Student: The target is the SRPBCC domain-containing protein from Enterococcus.

Target sequence: MKEKLALVDGTLHAEFWLEINASPEKVWTFLTETDKLAQWFPELQAGEISADGYMKFVMPEINLTMAIQAFQLGEKLAYQWDSGQVTFDILADKQTILHFSEELPPQFPQKHRDVAGWSIVLRRLKNAIEGQPVDFSNVGHAEAEQKFGKQLAAFESTK

Starting minibinder: MAFVSELSFLDFVWLKRDGNEEKLEKLLKEAEEEDKKTGGKNKKVKKIIRVLRALLEEAREARQ

Predicted structure:
């Protein structure tokens, strides 16, 4: 999984590229159908899948509507993520590539932890799409937080 | 300190996945102490308490 992190005017930008051994159509269903979302991110639910639509984040005592902020059927889905945004782009040439982007504004607390979480969630997504076992344990989470924490700290130390 | 006040909803996902009753009990105690310290006036802390209680209940039920 290729990854890139950048800090621009206090906003943290994180990008991940995943090669997925599946059709772009199958990838799209795992981003937009509640029963398939549940295979890698049970707290996410599909709402109205359209340019003016929304996603849901649901767990005990939490029920959030997250507006879709960019939409291109079968190719692009972006939605609110707390005070930030996540974007999924499906690129299909010779190989299906999922491009994930996250933007976290200056006021977002502990930005590196959210990026670390997505890095693990995206590996679950790949495994679910490819019919491989999905491990919902926290294995590797602390290491990911430390890695992205060091990168974020390095950006802030140059000011 | 107020570490619990900086929890995001992805943090709650990880706590739910972990299902560690001792860790959840410790965080809940810290949140309740923060709530007392602020005289019950911090709505974010009160929400965090409700979430942590629900996650703890879920972890206890899953143990059965």
């Amino acid at each position: 999984m290729k990854e890139k992190l950048a800090l621009v005017d206090g906003t943290l930008h994180a990008e991940f590229w995943l090669e997925i051994n599946a059709s772009p159509e199958k990838v799209w269903t795992f981003l937009t159908e509640t029963d398939k979302l549940a295979q890698w991110f049970p707290e996410l639910q599909a709402g109205e899948i359209s340019a003016d639509g929304y996603m849901k984040f649901v767990m005990p005592e939490i029920n959030l509507t997250m507006a879709i902020q960019a939409f291109q059927l079968g190719e692009k889905l972006a939605y609110q993520w707390d005070s930030g945004q996540v974007t999924f782009d499906i690129l299909a040439d010779k190989q299906t590539i999922l491009h994930f982007s996250e933007e976290l504004p200056p006021q977002f607390p502990q930005k590196h932890r959210d990026v670390a979480g997505w890095s693990i969630v995206l590996r679950r997504l790949k495994n679910a799409i490819e019919g491989q076992p999905v491990d919902f344990s926290n294995v590797g989470h602390a290491e990911a937080e430390q890695k992205f924490g060091k990168q974020l700290a390095a950006f802030e130390s140059t000011k | 300190m107020a570490f619990v006040s900086e929890l995001s909803f992805l943090d709650f996902v990880w706590l739910k996945r972990d299902g560690n009753e001792e860790k959840l009990e410790k965080l809940l105690k810290e949140a309740e102490e923060e709530d007392k310290k602020t005289g019950g006036k911090n709505k974010k802390v009160k929400k965090i308490i409700r979430v942590l209680r629900a996650l703890l209940e879920e972890a206890r039920e899953a143990r059965q």

All structures and outcomes here are computed predictions, not laboratory measurements.

The first design makes the binder substitutions K16E and D18L. What happens?

Tutor: K16 forms a salt bridge with the target's E43 and rests against M59, while D18 grazes N138. The design ranks far worse, so the start remains the incumbent. Both new residues only brush target N138, and binder W14 loses I120 and R124. Placing a negative charge near acidic E43 may be costly, though D18L could contribute.

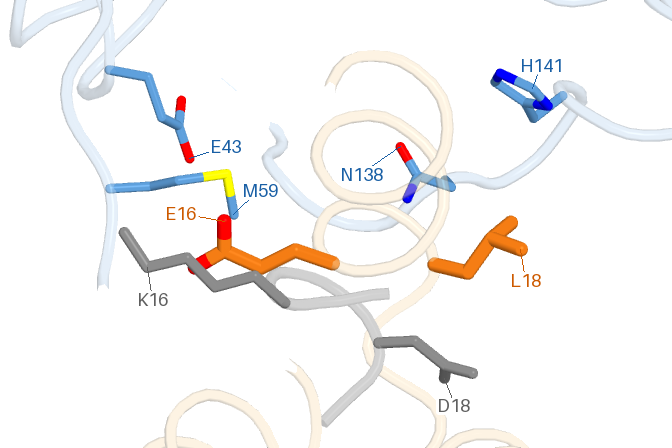
K16E and D18L, with old side chains gray, new ones orange, and target E43, M59 and N138 blue. The close-ups each come from a single predicted structure, whose polar contacts are dashed; the text counts only contacts that most of the models share.

Student: What about D11L with W14F?

Tutor: D11 pairs with the target's R113. W14 lies against target G117, I120, R124, N138 and H141, hydrogen-bonding to the last two. Predicted affinity falls sharply. F14 keeps much of that site and adds V121, but loses R124 and the H141 hydrogen bond. L11 hardly reaches R113, so the missing salt bridge is a plausible cause.

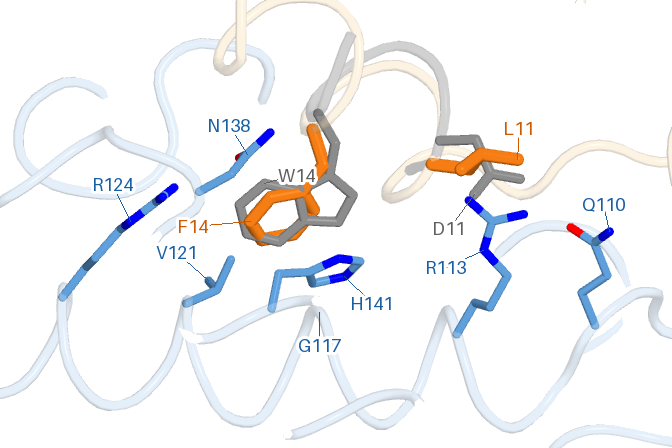
W14F and D11L with target R113, G117, V121 and H141.

Student: And W14F paired with L10I?

Tutor: L10 sits against the target's W81, D114 and G117, next to the site W14 fills. This design ranks better and becomes the incumbent. I10 keeps D114 and G117, and F14 again reaches V121, although binder K16 loses its salt bridge. The pair may fit this target helix more comfortably. Since W14F appears in both designs, D11L looks like the earlier liability.

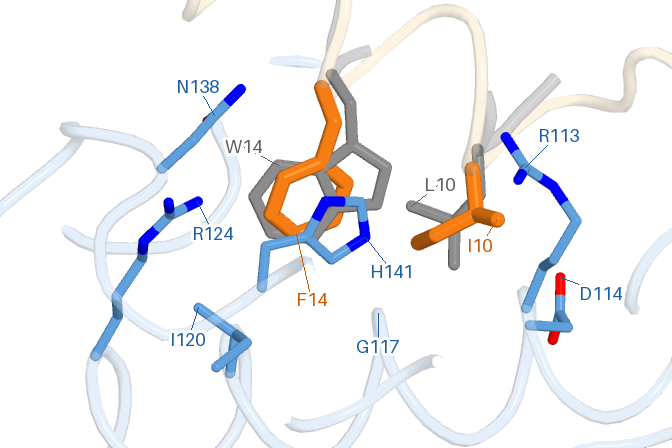
W14F and L10I with target D114, G117, I120 and H141.

Student: With I10 and F14 carried forward, what do F14Q and R50N do?

Tutor: F14 covers the target's G117, I120, V121, N138 and H141, and R50 forms a salt bridge with E61. Computed binding goes down. Q14 hydrogen-bonds to H141 but leaves the nonpolar patch of G117, I120 and V121, while N50 touches E61 without pairing charges. Either loss could matter.

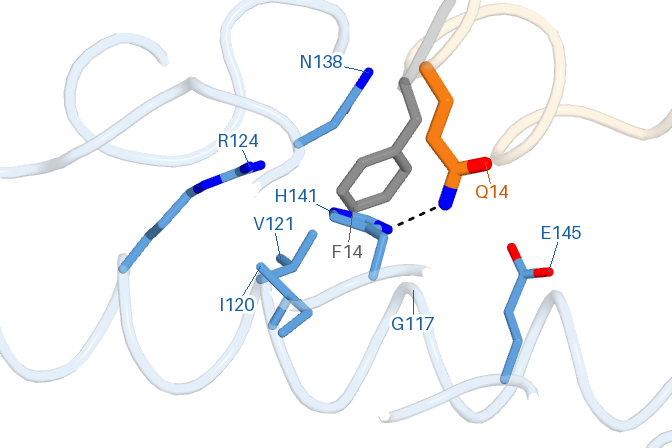
F14Q with target G117, I120, V121 and H141.

Student: How do F14L and E58D fare?

Tutor: F14 spans that patch, whereas E58 only skims the target's P60. The pair is expected to hurt. D58 still skims P60, but L14 keeps only N138 and H141. Leucine is hydrophobic, yet it probably lacks the ring's reach across this surface.

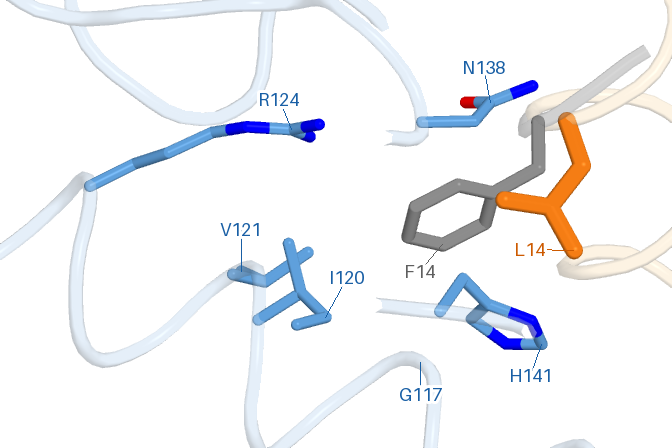
F14L with target I120, V121, N138 and H141.

Student: What about F14Y with A54H?

Tutor: F14 occupies the same patch, and A54 lightly touches the target's P60 and E61. This ranks far below the incumbent. H54 settles against P60, but Y14 makes no lasting target contact. The added hydroxyl or the bulkier histidine might disturb how the binder sits; this design cannot separate them.

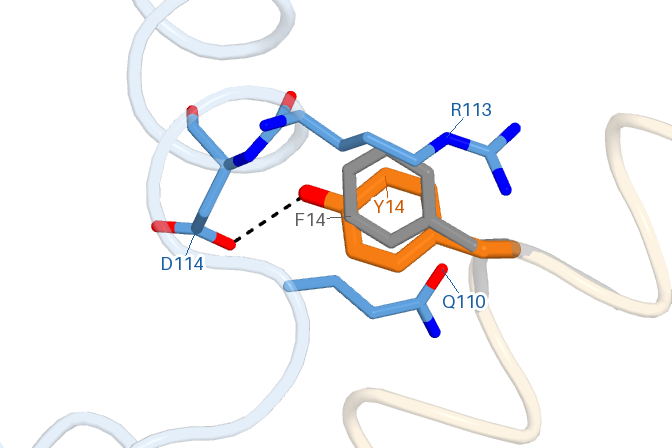
F14Y with target Q110, R113 and D114, the old binder laid onto the new pose.

Student: Suppose V13G accompanies F14L?

Tutor: V13 nestles against the target's F41, E43 and F57, while F14 covers the nonpolar patch. The substitutions are predicted to weaken binding greatly. G13 scarcely meets E43, and L14 again holds only N138 and H141. The drop exceeds that of the other F14L design, plausibly because glycine removes packing and destabilizes the binder's first helix.

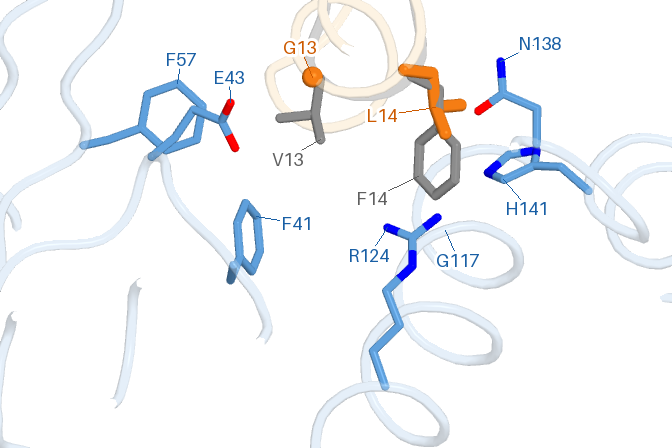
F14L and V13G with target F41, E43, F57 and N138.

Student: What comes of I10F and K16S?

Tutor: I10 contacts the target's D114 and G117, and K16 leans on M59. Predicted affinity falls. F10 adds target F41, W81, W118 and V121, but binder V13 loses F41, binder F14 loses V121, and S16 barely reaches M59. The large ring may simply take space from its neighbors, so extra contacts need not mean a better fit.

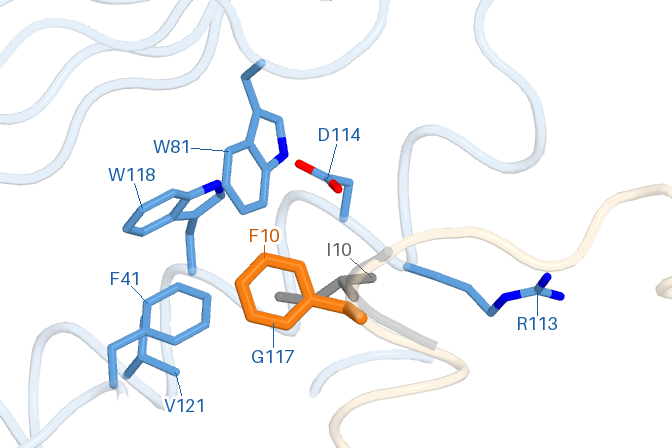
I10F with target F41, W81, W118 and V121.

Student: And F9P with D18E?

Tutor: F9 lies against the target's F57, L64, W81 and D82, and D18 grazes N138. The design ranks worse. P9 keeps W81 and D82 and picks up F108, but gives up F57 and L64; E18 still grazes N138. Proline is probably too short for that hydrophobic surface and may constrain the backbone.

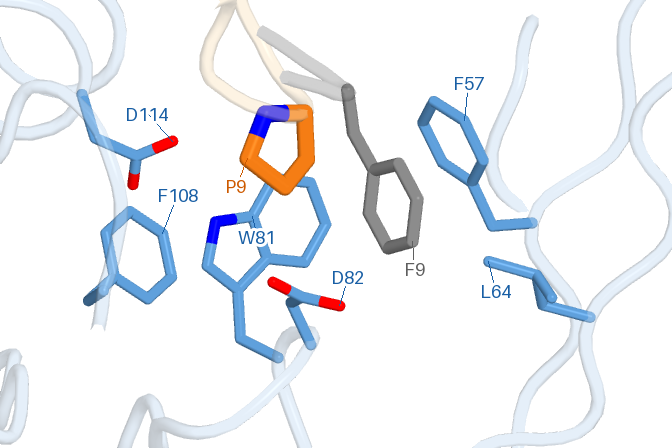
F9P with target F57, L64, W81 and F108.

Student: What do D11E and F14Q give?

Tutor: D11 pairs with the target's R113 while lying near acidic E145, and F14 covers the nonpolar patch. Computed binding goes down. E11 preserves the salt bridge, but Q14 again abandons G117, I120 and V121. Both glutamine designs suggest that a hydrogen bond to H141 does not repay the lost packing.

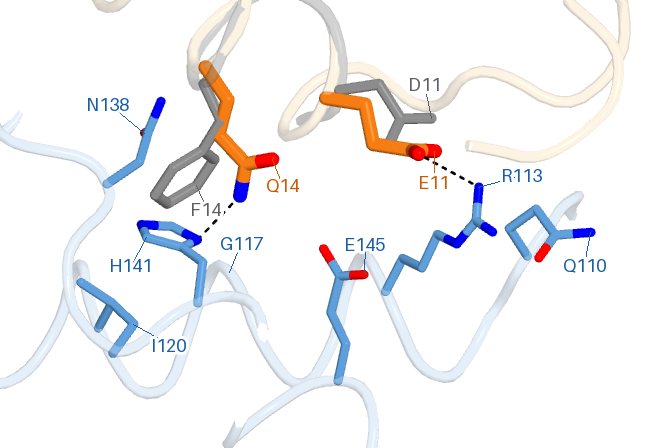
F14Q and D11E with target R113, I120, H141 and E145.

Student: How about S8R with F9L?

Tutor: S8, in a loop, just brushes the target's D114, and F9 contacts F57, L64, W81 and D82. Predicted affinity rises, making this the incumbent. R8 lies along target D82, F108 and P109. L9 keeps the ring's partners, adds I62 and gains a backbone hydrogen bond with D82. Arginine's reach and leucine's smaller bulk may seat this end of the helix better, though neither is tested alone.

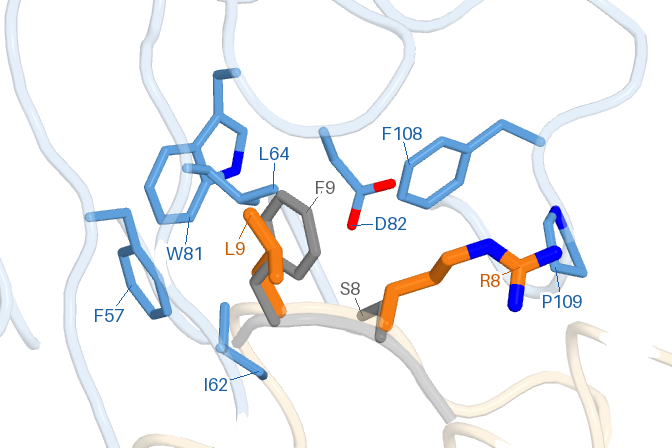
F9L and S8R with target I62, D82, F108 and P109.

Student: The incumbent now carries R8, L9, I10 and F14. What do D18E and K29S do?

Tutor: D18 skims the target's N138, and K29, on the binder's second helix, has no stable target contact. The ranking is about the same, so the incumbent stays. Neither new residue holds a contact, which probably explains the indifference.

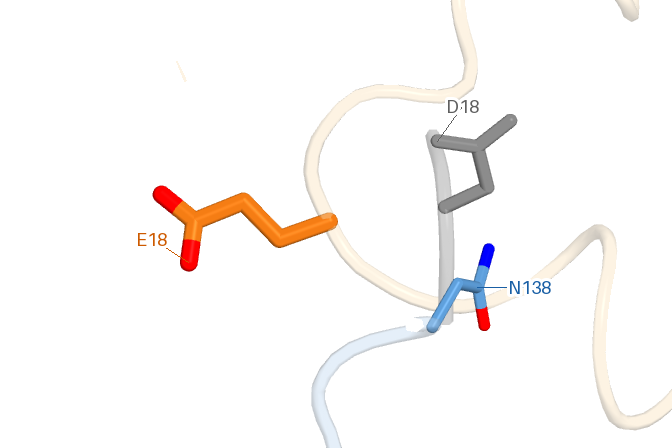
D18E with target N138.

Student: What about I10L with F14Y?

Tutor: I10 now touches the target's W81, D114 and G117, while F14 meets G117, I120, V121, R124, N138 and H141. Computed binding is essentially unchanged, and neither substitution is kept. L10 adds F41 and W118; Y14 stays in the site and hydrogen-bonds to the G117 backbone. Tyrosine can therefore fit, and its earlier result may reflect A54H or the different neighboring residues.

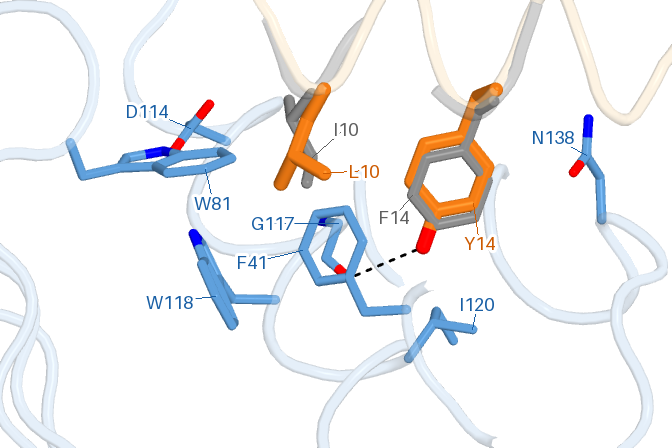
F14Y and I10L with target F41, G117, W118 and I120.

Student: And R8Y with R50Y?

Tutor: R8 rests on the target's D82, F108 and P109, and R50 pairs with E61. These are expected to hurt badly. Y8 retains only D82, Y50 cannot form the salt bridge, and binder L9 loses its hold on D82. Both arginines sit by acidic target residues, where flexible, positive side chains probably suit better than rings.

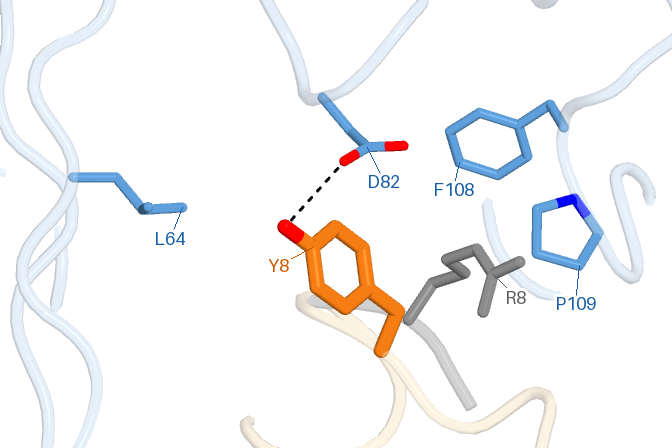
R8Y with target D82, F108 and P109.

Student: What happens with A2F and F12Y?

Tutor: A2 has no regular partner, and F12 sits against the target's M59 and I62. Predicted affinity holds roughly level, leaving the incumbent in place. Y12 keeps both partners, and F2 reaches target Q110 and R113. Binder E6 loses its backbone hydrogen bond with R113, so gains and losses may cancel.

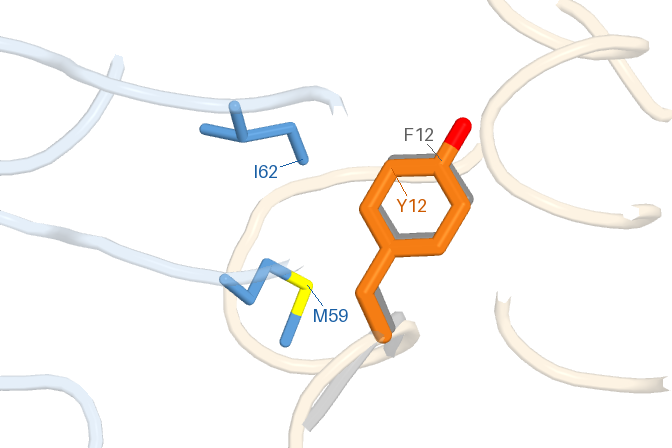
F12Y with target M59 and I62.

Student: How do L9M and D11E compare?

Tutor: L9 contacts the target's F57, I62, L64, W81 and D82, and D11 pairs with R113. The design ranks far worse. The binder cannot be placed reliably, so there are no new contacts to explain why such chemically modest substitutions cost so much.

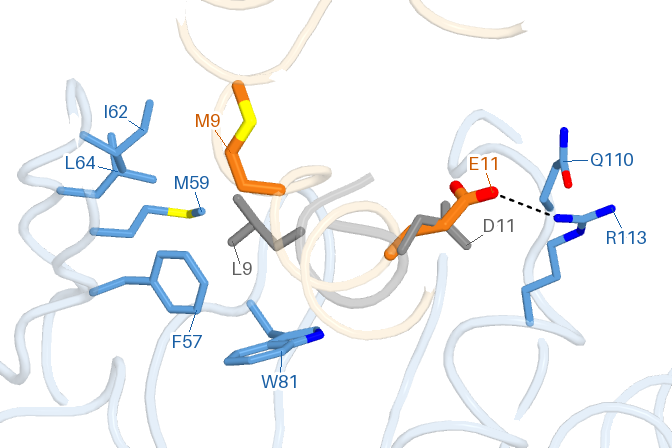
L9M and D11E with target F57, L64, W81 and R113.

Student: What about I10Q and V51R?

Tutor: I10 lies against the target's W81, D114 and G117, and V51 against I62. Computed binding drops steeply. The binder shifts: Q10 hydrogen-bonds to target D114 and moves onto F108 and P109, while R51 bonds to the E61 backbone. Binder E6 loses P109 and Q110. Polar side chains at these formerly hydrophobic positions may favor a poorer placement.

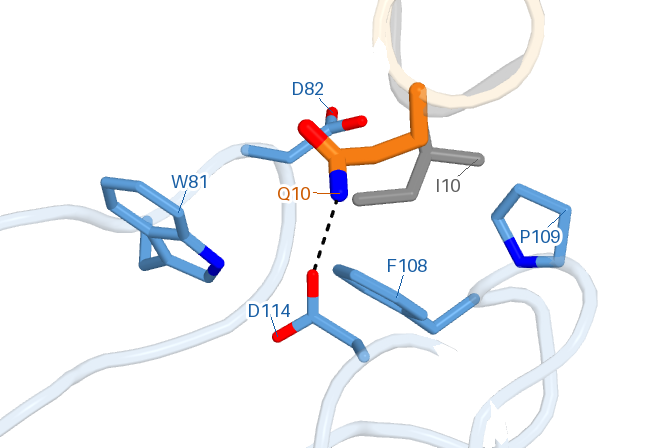
I10Q with target F108, P109 and D114, the old binder laid onto the new pose.

Student: And A2G with E58Q?

Tutor: A2 makes no persistent contact, and E58 grazes the target's P60. The pair is predicted to weaken binding. Neither position changes its contacts, yet binder E6 and L9 lose their backbone hydrogen bonds, and L9 leaves target I62. Contacts at the substituted positions do not explain this.

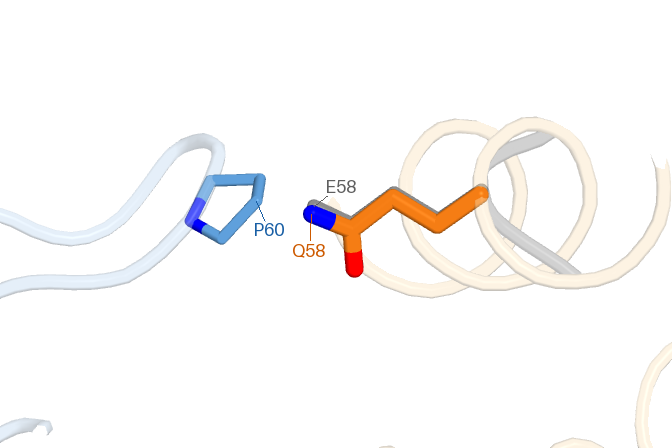
E58Q with target P60.

Student: What do F14W and R17H do?

Tutor: F14 covers the nonpolar patch. R17 rests on the target's P42 and F136 and pairs with E43, despite nearby R124. Predicted affinity falls a long way. The binder shifts, putting W14 against target P109, Q110 and R113, while H17 has only a backbone hydrogen bond with N138. Tryptophan fits the original site in the starting design, so losing R17 is the likelier cause, though the binder has changed since then.

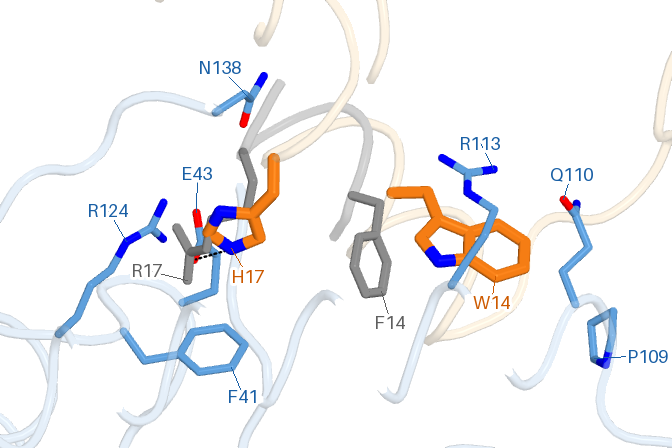
F14W and R17H with target E43, P109, R113 and N138, the old binder laid onto the new pose.

Student: Which design is best overall?

Tutor: The one carrying S8R, F9L, L10I and W14F. It ranks far better than the start, and its interface is predicted with confidence.

Final sequence: MAFVSELRLIDFVFLKRDGNEEKLEKLLKEAEEEDKKTGGKNKKVKKIIRVLRALLEEAREARQ

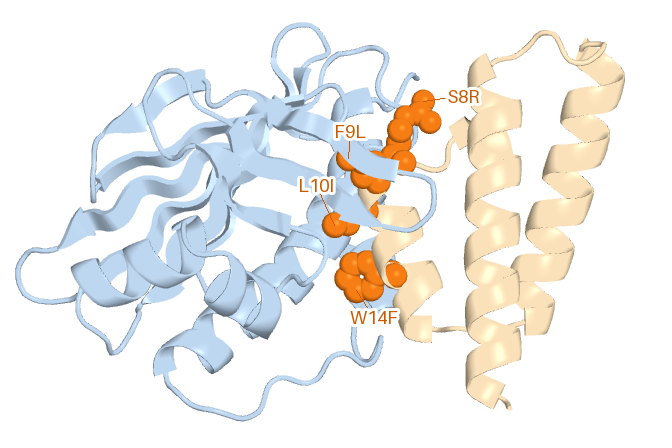
The final complex, with the target pale blue, the binder pale orange, and side chains that differ from the start as orange spheres.

Student: So what does this target want from a binder?

Tutor: The predictions favor a hydrophobic face on the binder's first helix, with carefully sized side chains. That means leucine at 9 against target F57, I62, L64 and W81, isoleucine or leucine at 10 by W81 and G117, and an aromatic ring at 14 over G117, I120 and V121. Phenylalanine serves there, as does tyrosine in some settings. Valine at 13 and phenylalanine or tyrosine at 12 complete the face, supported by binder V51 on target I62.

Around it, they favor complementary charges: binder R8 near target D82, D11 with R113, R17 with E43 and R50 with E61. Binder E6 adds hydrogen bonds to target Q110 and R113.

They disfavor designs that remove those charge pairs, or that put glutamate at 16, proline or methionine at 9, phenylalanine or glutamine at 10, glycine at 13, or leucine or glutamine at 14. Because the substitutions come in pairs, each preference is an inference, best supported where it recurs, as with the ring at 14.